# A nanobody against methylmalonyl-CoA epimerase

A proline sat in a loop of the target, flanked by a histidine and an arginine, its ring offering a small nonpolar surface beside an arginine-rich helix. This site belonged to methylmalonyl-CoA epimerase from a Euryarchaeota archaeon. All structures and outcomes described here were computed, and none was tested by experiment.

Target sequence: MIGPAHHVGIAVKRLEDGVVPYRALGFEPASMEDIPSEGVRAAFLLAGGVQIELLESLRPDGVIARFIERRGEGLHHLAFATDDIRTAMTRLQTGGLELVDTEPRRGAHGRLVAFVHPRTAHGVLIELVQESALSRKPATQRD

Starting nanobody: DVQLQASGGGSVQAGGSLRLSCVASQNISFILEVGWYRQVPGSQRERVALILHGLIRYAGSVEGRFTISRDNAKNSIYLQMNNLKPEDSAVYYCRAWNRRDYWGQGTQVTVSS

Computed backbone of the complex, before any changes:
Amino acid sequence: MIGPAHHVGIAVKRLEDGVVPYRALGFEPASMEDIPSEGVRAAFLLAGGVQIELLESLRPDGVIARFIERRGEGLHHLAFATDDIRTAMTRLQTGGLELVDTEPRRGAHGRLVAFVHPRTAHGVLIELVQESALSRKPATQRD
Amino acid sequence: DVQLQASGGGSVQAGGSLRLSCVASQNISFILEVGWYRQVPGSQRERVALILHGLIRYAGSVEGRFTISRDNAKNSIYLQMNNLKPEDSAVYYCRAWNRRDYWGQGTQVTVSS
Repeated sequence: MIGPAHHVGIAVKRLEDGVVPYRALGFEPASMEDIPSEGVRAAFLLAGGVQIELLESLRPDGVIARFIERRGEGLHHLAFATDDIRTAMTRLQTGGLELVDTEPRRGAHGRLVAFVHPRTAHGVLIELVQESALSRKPATQRD
Repeated sequence: DVQLQASGGGSVQAGGSLRLSCVASQNISFILEVGWYRQVPGSQRERVALILHGLIRYAGSVEGRFTISRDNAKNSIYLQMNNLKPEDSAVYYCRAWNRRDYWGQGTQVTVSS
């Protein structure tokens, strides 16, 4: 239902600078892309079983820019995969977690996403991610 | 300790506009969440608008009509309410959260047809 960790989202002012610590750790970005629907440029680093997404705002009034204005660069959110986001949302609400979104929202690449408020998650902004059917891994790929 | 003072409520005819203000007693630039909630007597308090980690969210009933903003230099949170409807009548509360909840005292908005 809720699967493995999907990615860690990290807010940076510029991708070119943001990748430097990760190169020092031995990682290179697998890809970089603009995601206009989310208002960001992203660098995707594949760290074995953990994906790191460095996020730079495309606009001075975008989500990441507003976050950096308040908190500086750093951890923005932690994401978990699910194959049924609506059922996952209902289960989390029943379990006492506060959702930011009452309905799934469309994200990049046909994903469905929903945020869990950090108030009931020890200060961590949690994102649920349902991959689109076209990009979804086979169900037999055990994590 | 943060204290929030809400103001800007009042009476307005349907289609009108109001701007609510919420002034914090201390610097709130590092606060994780700021938002506006509203409550009609006999109902639960409902979330109207939210800024959280740079995300902005609105209740479906107000999207496109209301705009939340904040001004760190003035330690203030705002709600611009346009095209007001009678169903928007409520007591409006500002909220800030950073490990603790801080609520304003509320400001009454009354929209007449």

Numbering is sequential along each chain and follows no antibody scheme. The proline was target P118, between H117 and R119, and the helix carried R66, F67, R70 and R71. Each variant was made from the best design so far, the template, and compared with it.

## CDR2 and the proline loop

L52I/G54S/W97N was predicted to destabilize the complex. In the template, CDR2 residue L52 lay against target V100, H117 and P118, the backbone of G54 hydrogen-bonded to target R66, and W97 in CDR3 covered target P118 and R119. The variant had no reliable pose, and the loss could not be assigned to any one swap.

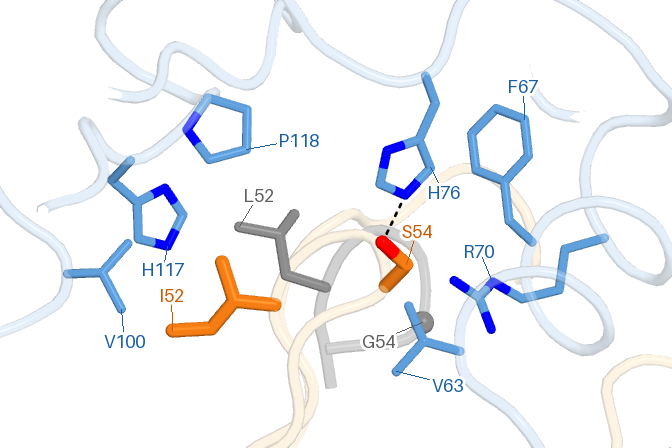
L52I and G54S near target R70, V100, H117 and P118, with old side chains gray, new ones orange and target residues blue. Dashes in these pictures mark polar contacts in a single prediction; the text goes by what most predictions agree on, which may be fewer bonds.

L52A alone brought a large predicted loss, again without a dependable pose. Alanine's methyl group probably could not span the surface of target V100, H117 and P118 as leucine had, suggesting a need for nonpolar bulk.

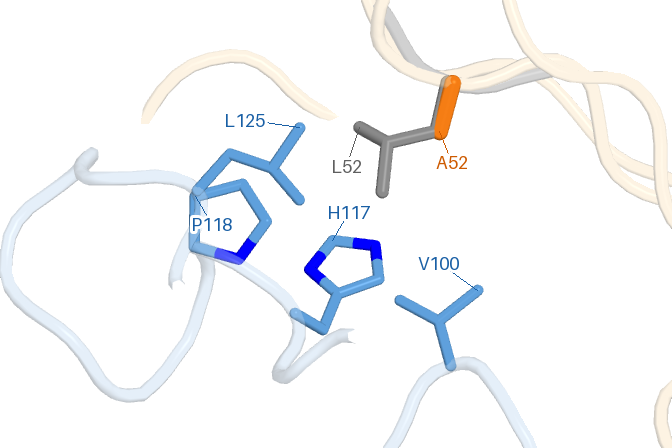
L52A laid onto the template's pose, with target V100, H117, P118 and L125.

## Between the helix and the loop

With F30H/H53D, predicted affinity increased. Binder H53 had packed against target F67, H76 and L125 and hydrogen-bonded with H76. Aspartate kept the F67 contact and formed salt bridges to target R70 and R71, a plausible benefit beside so basic a helix. In CDR1, H30 lost the backbone hydrogen bond that F30 had made to target R71. The pair became the template, with each swap's share unresolved.

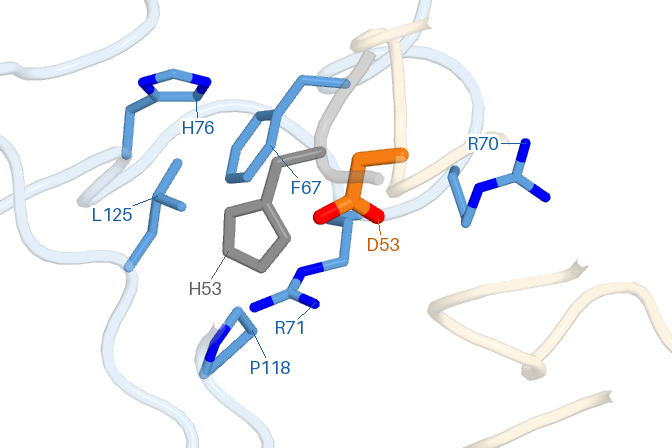
H53D among target F67, R70, R71 and H76.

I31M/L52I/N98D gave a further predicted gain and was carried forward. Binder L52, now resting on target H117 and P118, gave way to an isoleucine on V100 and H117, preserving nonpolar bulk. Binder residue 31 only grazed target R70 before and after, and residue 98 in CDR3 had no persistent partner in either form. These contacts did not readily explain the gain.

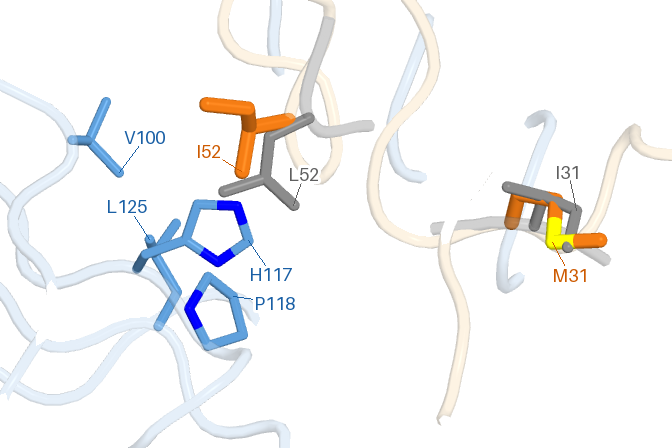
L52I and I31M, with target V100, H117, P118 and L125.

Predicted affinity fell sharply with I52K/G54I/I56T, and no trustworthy pose emerged. The swaps put a charge where binder I52 had met target V100 and H117, and altered both G54 and I56, which lay against target R66. Burying a lysine or crowding the glycine site could each have been costly.

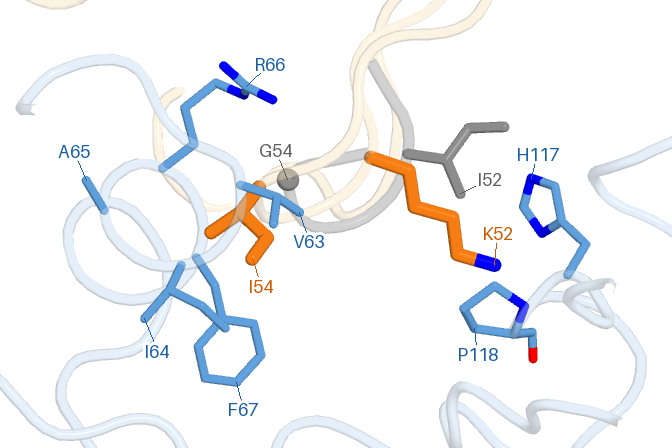
I52K and G54I laid onto the template's pose, with target V63, R66, F67, H117 and P118.

L32R was predicted to stabilize the complex greatly. This CDR1 leucine had touched target R70 and P118. Arginine packed along R71 and P118 and hydrogen-bonded to the backbone of target G123. Its long stem and polar tip apparently outweighed the repulsion from R71. Nearby, binder D53 lost its salt bridge to target R70 but gained a backbone hydrogen bond to H76 and contact with L125. This variant became the template.

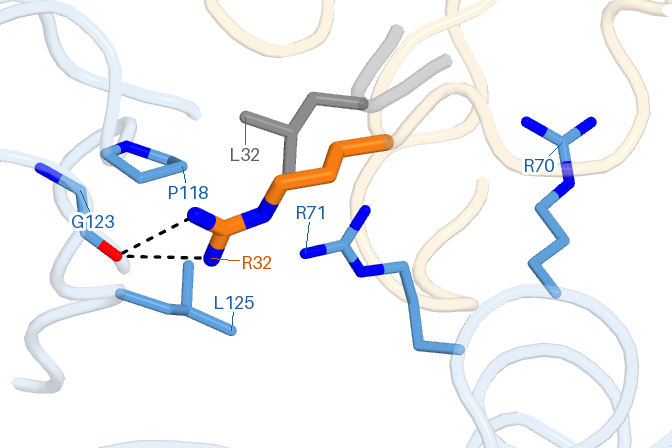
L32R beside target R70, R71, P118 and G123.

## The tip of CDR2

I52A/G54D/L55P produced a large predicted loss and could not be placed with confidence. It repeated the shortening of binder residue 52, added a charge at G54, and replaced L55, which had covered target V63, F115 and L125. Proline also restricts the backbone, but the earlier result with alanine suggested that I52A might have been damaging enough.

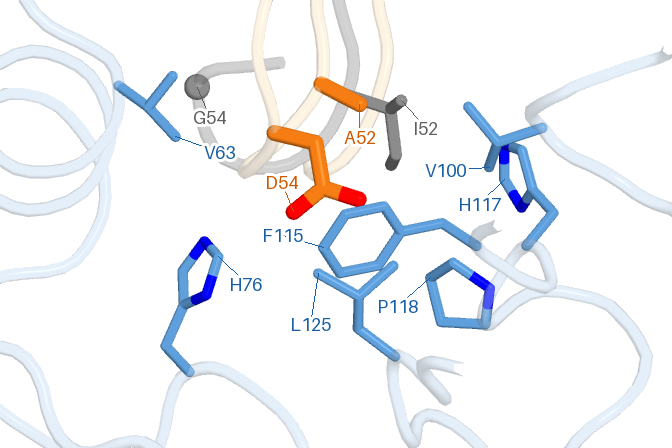
G54D and I52A laid onto the template's pose, with target V63, H76, V100, H117 and P118.

The reversion D53H lowered predicted affinity. Histidine kept aspartate's contacts with target F67, L125 and H76, and added packing and another hydrogen bond at H76, while binder R32 lost touch with target P118. Extra contacts thus did not ensure a better design. Although D53 had no salt bridge in this template, its small size and negative charge may have better suited a space shared with arginines from both chains.

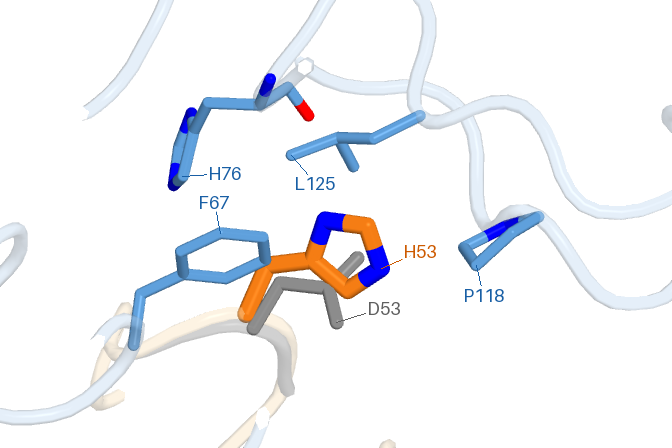
D53H with target F67, H76, P118 and L125.

For G54Y/L55I, predicted affinity was much lower. Tyrosine lay across target R66, F67 and R70 in place of glycine's backbone hydrogen bond to R66. Isoleucine kept target F115 but lost V63 and L125, and binder H30 and M31 lost their backbone bonds to the helix. Either the added ring or the altered branching may have disturbed the loop's fit.

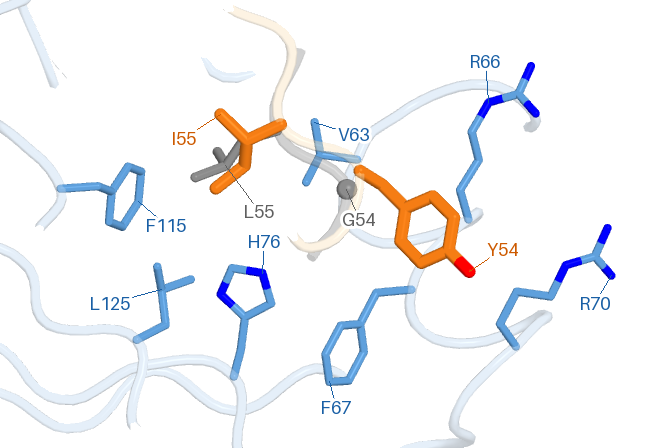
G54Y and L55I with target V63, R66, F67, R70, F115 and L125.

## The charged rim and the centre

S29L/R57K/R95W was predicted to destabilize the complex severely, leaving no credible pose. Binder S29 had only brushed target R70, but R57 had formed a salt bridge with target D101 and packed against R105, and R95 in CDR3 had lain along target R119. Lysine retains the charge but lacks arginine's flat, multiply hydrogen-bonding tip, and tryptophan is bulky and rigid. Neither explanation was tested separately.

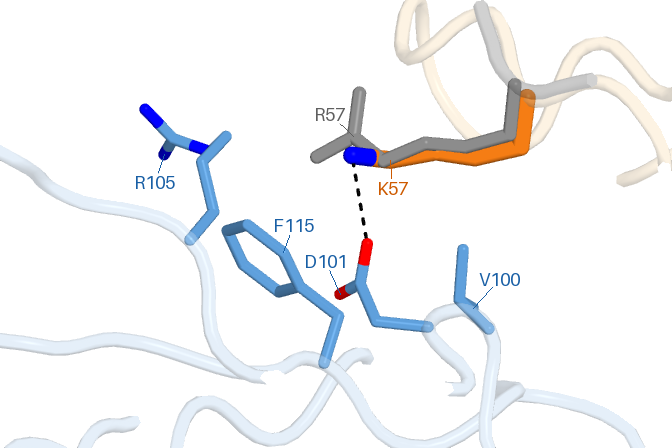
R57K near target V100, D101, R105 and F115.

A large predicted loss followed M31G/I52L/D53R. Leucine matched isoleucine's contacts with target V100, H117 and P118, and the backbone bond from binder residue 31 moved from target R70 to R71. R53 kept aspartate's partners but also reached target R71, P118 and G123, while binder R32 lost its packing on R71 and P118. The new arginine may have competed with R32 and crowded positive charges together, though glycine could also have loosened CDR1.

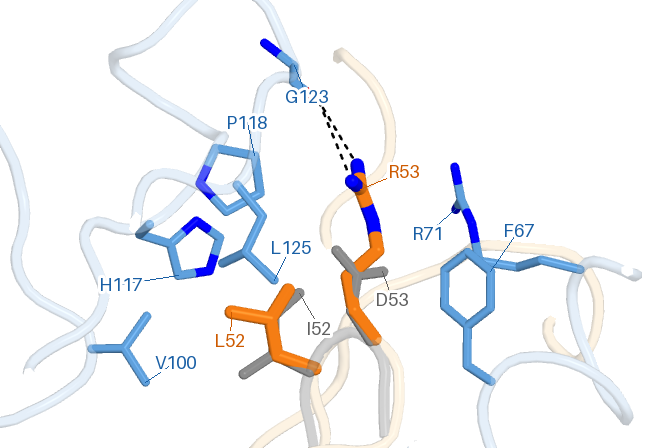
D53R and I52L with target F67, R71, V100, H117, P118 and G123.

## CDR3 and the acidic side chains

V34L/W97I/D98N also decreased predicted affinity steeply. Binder W97 had spread over target H117, P118 and R119, whereas isoleucine scarcely reached R119. D98 had by now acquired a salt bridge to target R71, which neutral asparagine lost. Binder residue 34 had little contact in either form, so the CDR3 swaps were the likelier causes.

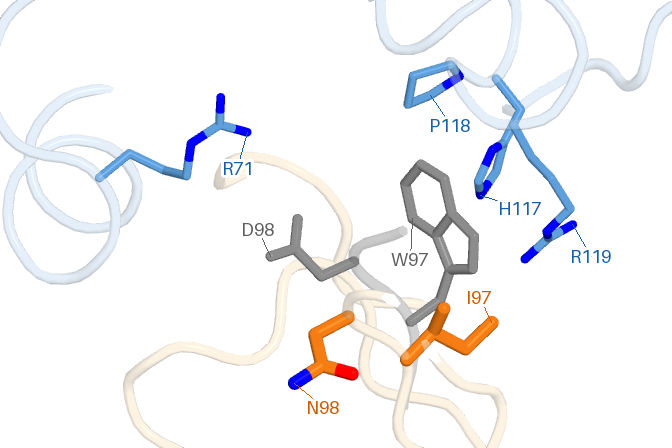
W97I and D98N with target R71, H117, P118 and R119.

With D53E/D101E, predicted affinity was lower. Binder E53 kept aspartate's contacts and added a salt bridge to target R71, while binder residue 101 went from grazing target R119 to forming a salt bridge with it. However, binder H30 and M31 lost their backbone bonds to the helix. The longer acids may have reached their partners at the expense of CDR1's fit.

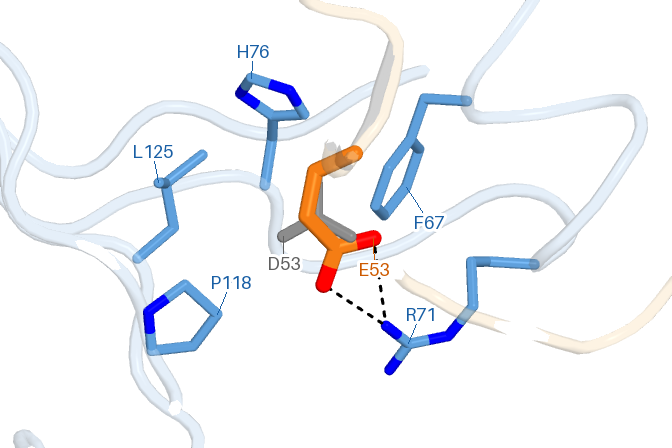
D53E among target F67, R71, H76 and L125.

## CDR1 along the helix

S29A left predicted affinity essentially unchanged, and the template was retained. Both serine and alanine made only glancing contact with target R70, so the hydroxyl appeared to contribute little.

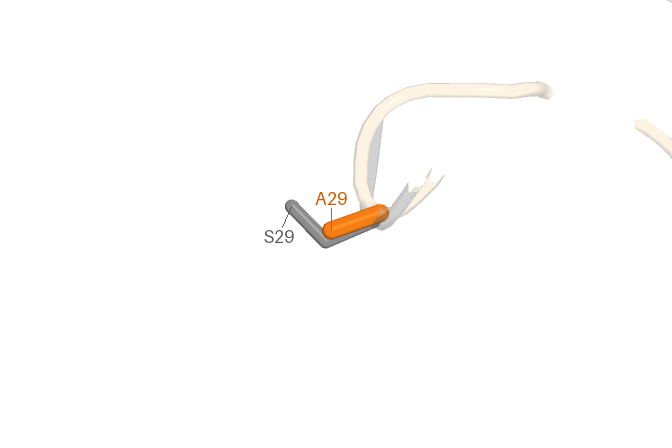
S29A, with no target residue close enough to be drawn.

R32G resulted in a predicted loss. Glycine gave up the packing on target R71 and P118 and the hydrogen bond to G123, barely reaching R71, and binder H30 lost its backbone bond to R71. Removing the like-charge pairing did not compensate, which supported a direct role for the arginine side chain.

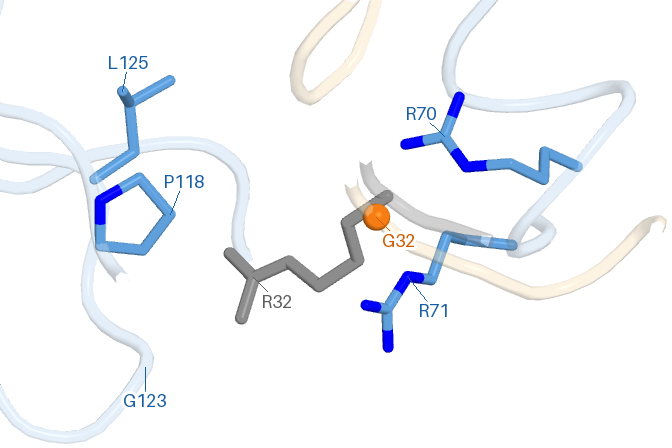
R32G with target R70, R71, P118 and G123.

## The interface as a whole

The best design was the template established by L32R. It carried F30H/I31M/L32R/L52I/H53D/N98D, had a confidently modelled interface, and had far higher predicted affinity than the starting nanobody.

Final nanobody: DVQLQASGGGSVQAGGSLRLSCVASQNISHMREVGWYRQVPGSQRERVALIIDGLIRYAGSVEGRFTISRDNAKNSIYLQMNNLKPEDSAVYYCRAWDRRDYWGQGTQVTVSS

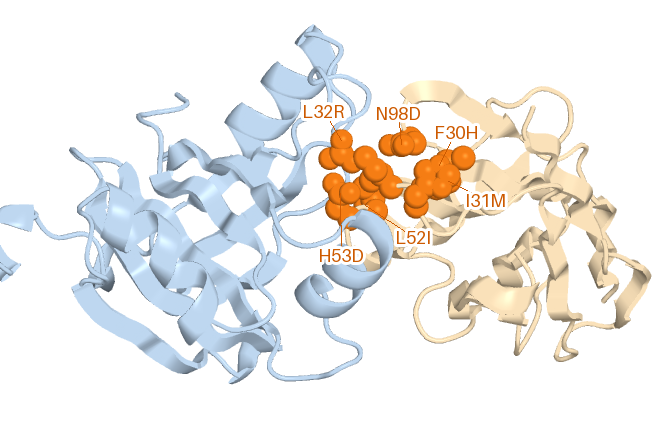
The final complex, with the target pale blue, the binder pale orange and the side chains that differ from the start as orange spheres.

Single swaps gave the clearest view of what the predictions favored. Binder position 32 did best with arginine, lying along target R71 and P118 and reaching the backbone of G123. Position 52 needed nonpolar bulk, isoleucine or leucine, against target V100, H117 and P118. Position 53 preferred a compact aspartate to histidine beside target F67, H76 and L125.

Combined swaps suggested, less firmly, keeping binder G54 against the helix, L55 on target V63, F115 and L125, R57 paired with target D101, W97 over the proline loop, and D98 near target R71. The predictions argued against shrinking positions 32 or 52, and every variant with a longer residue at 53 or a side chain at 54 fared worse than its template. Added salt bridges were no guarantee of a predicted gain, particularly when CDR1 lost its backbone hydrogen bonds to the target helix.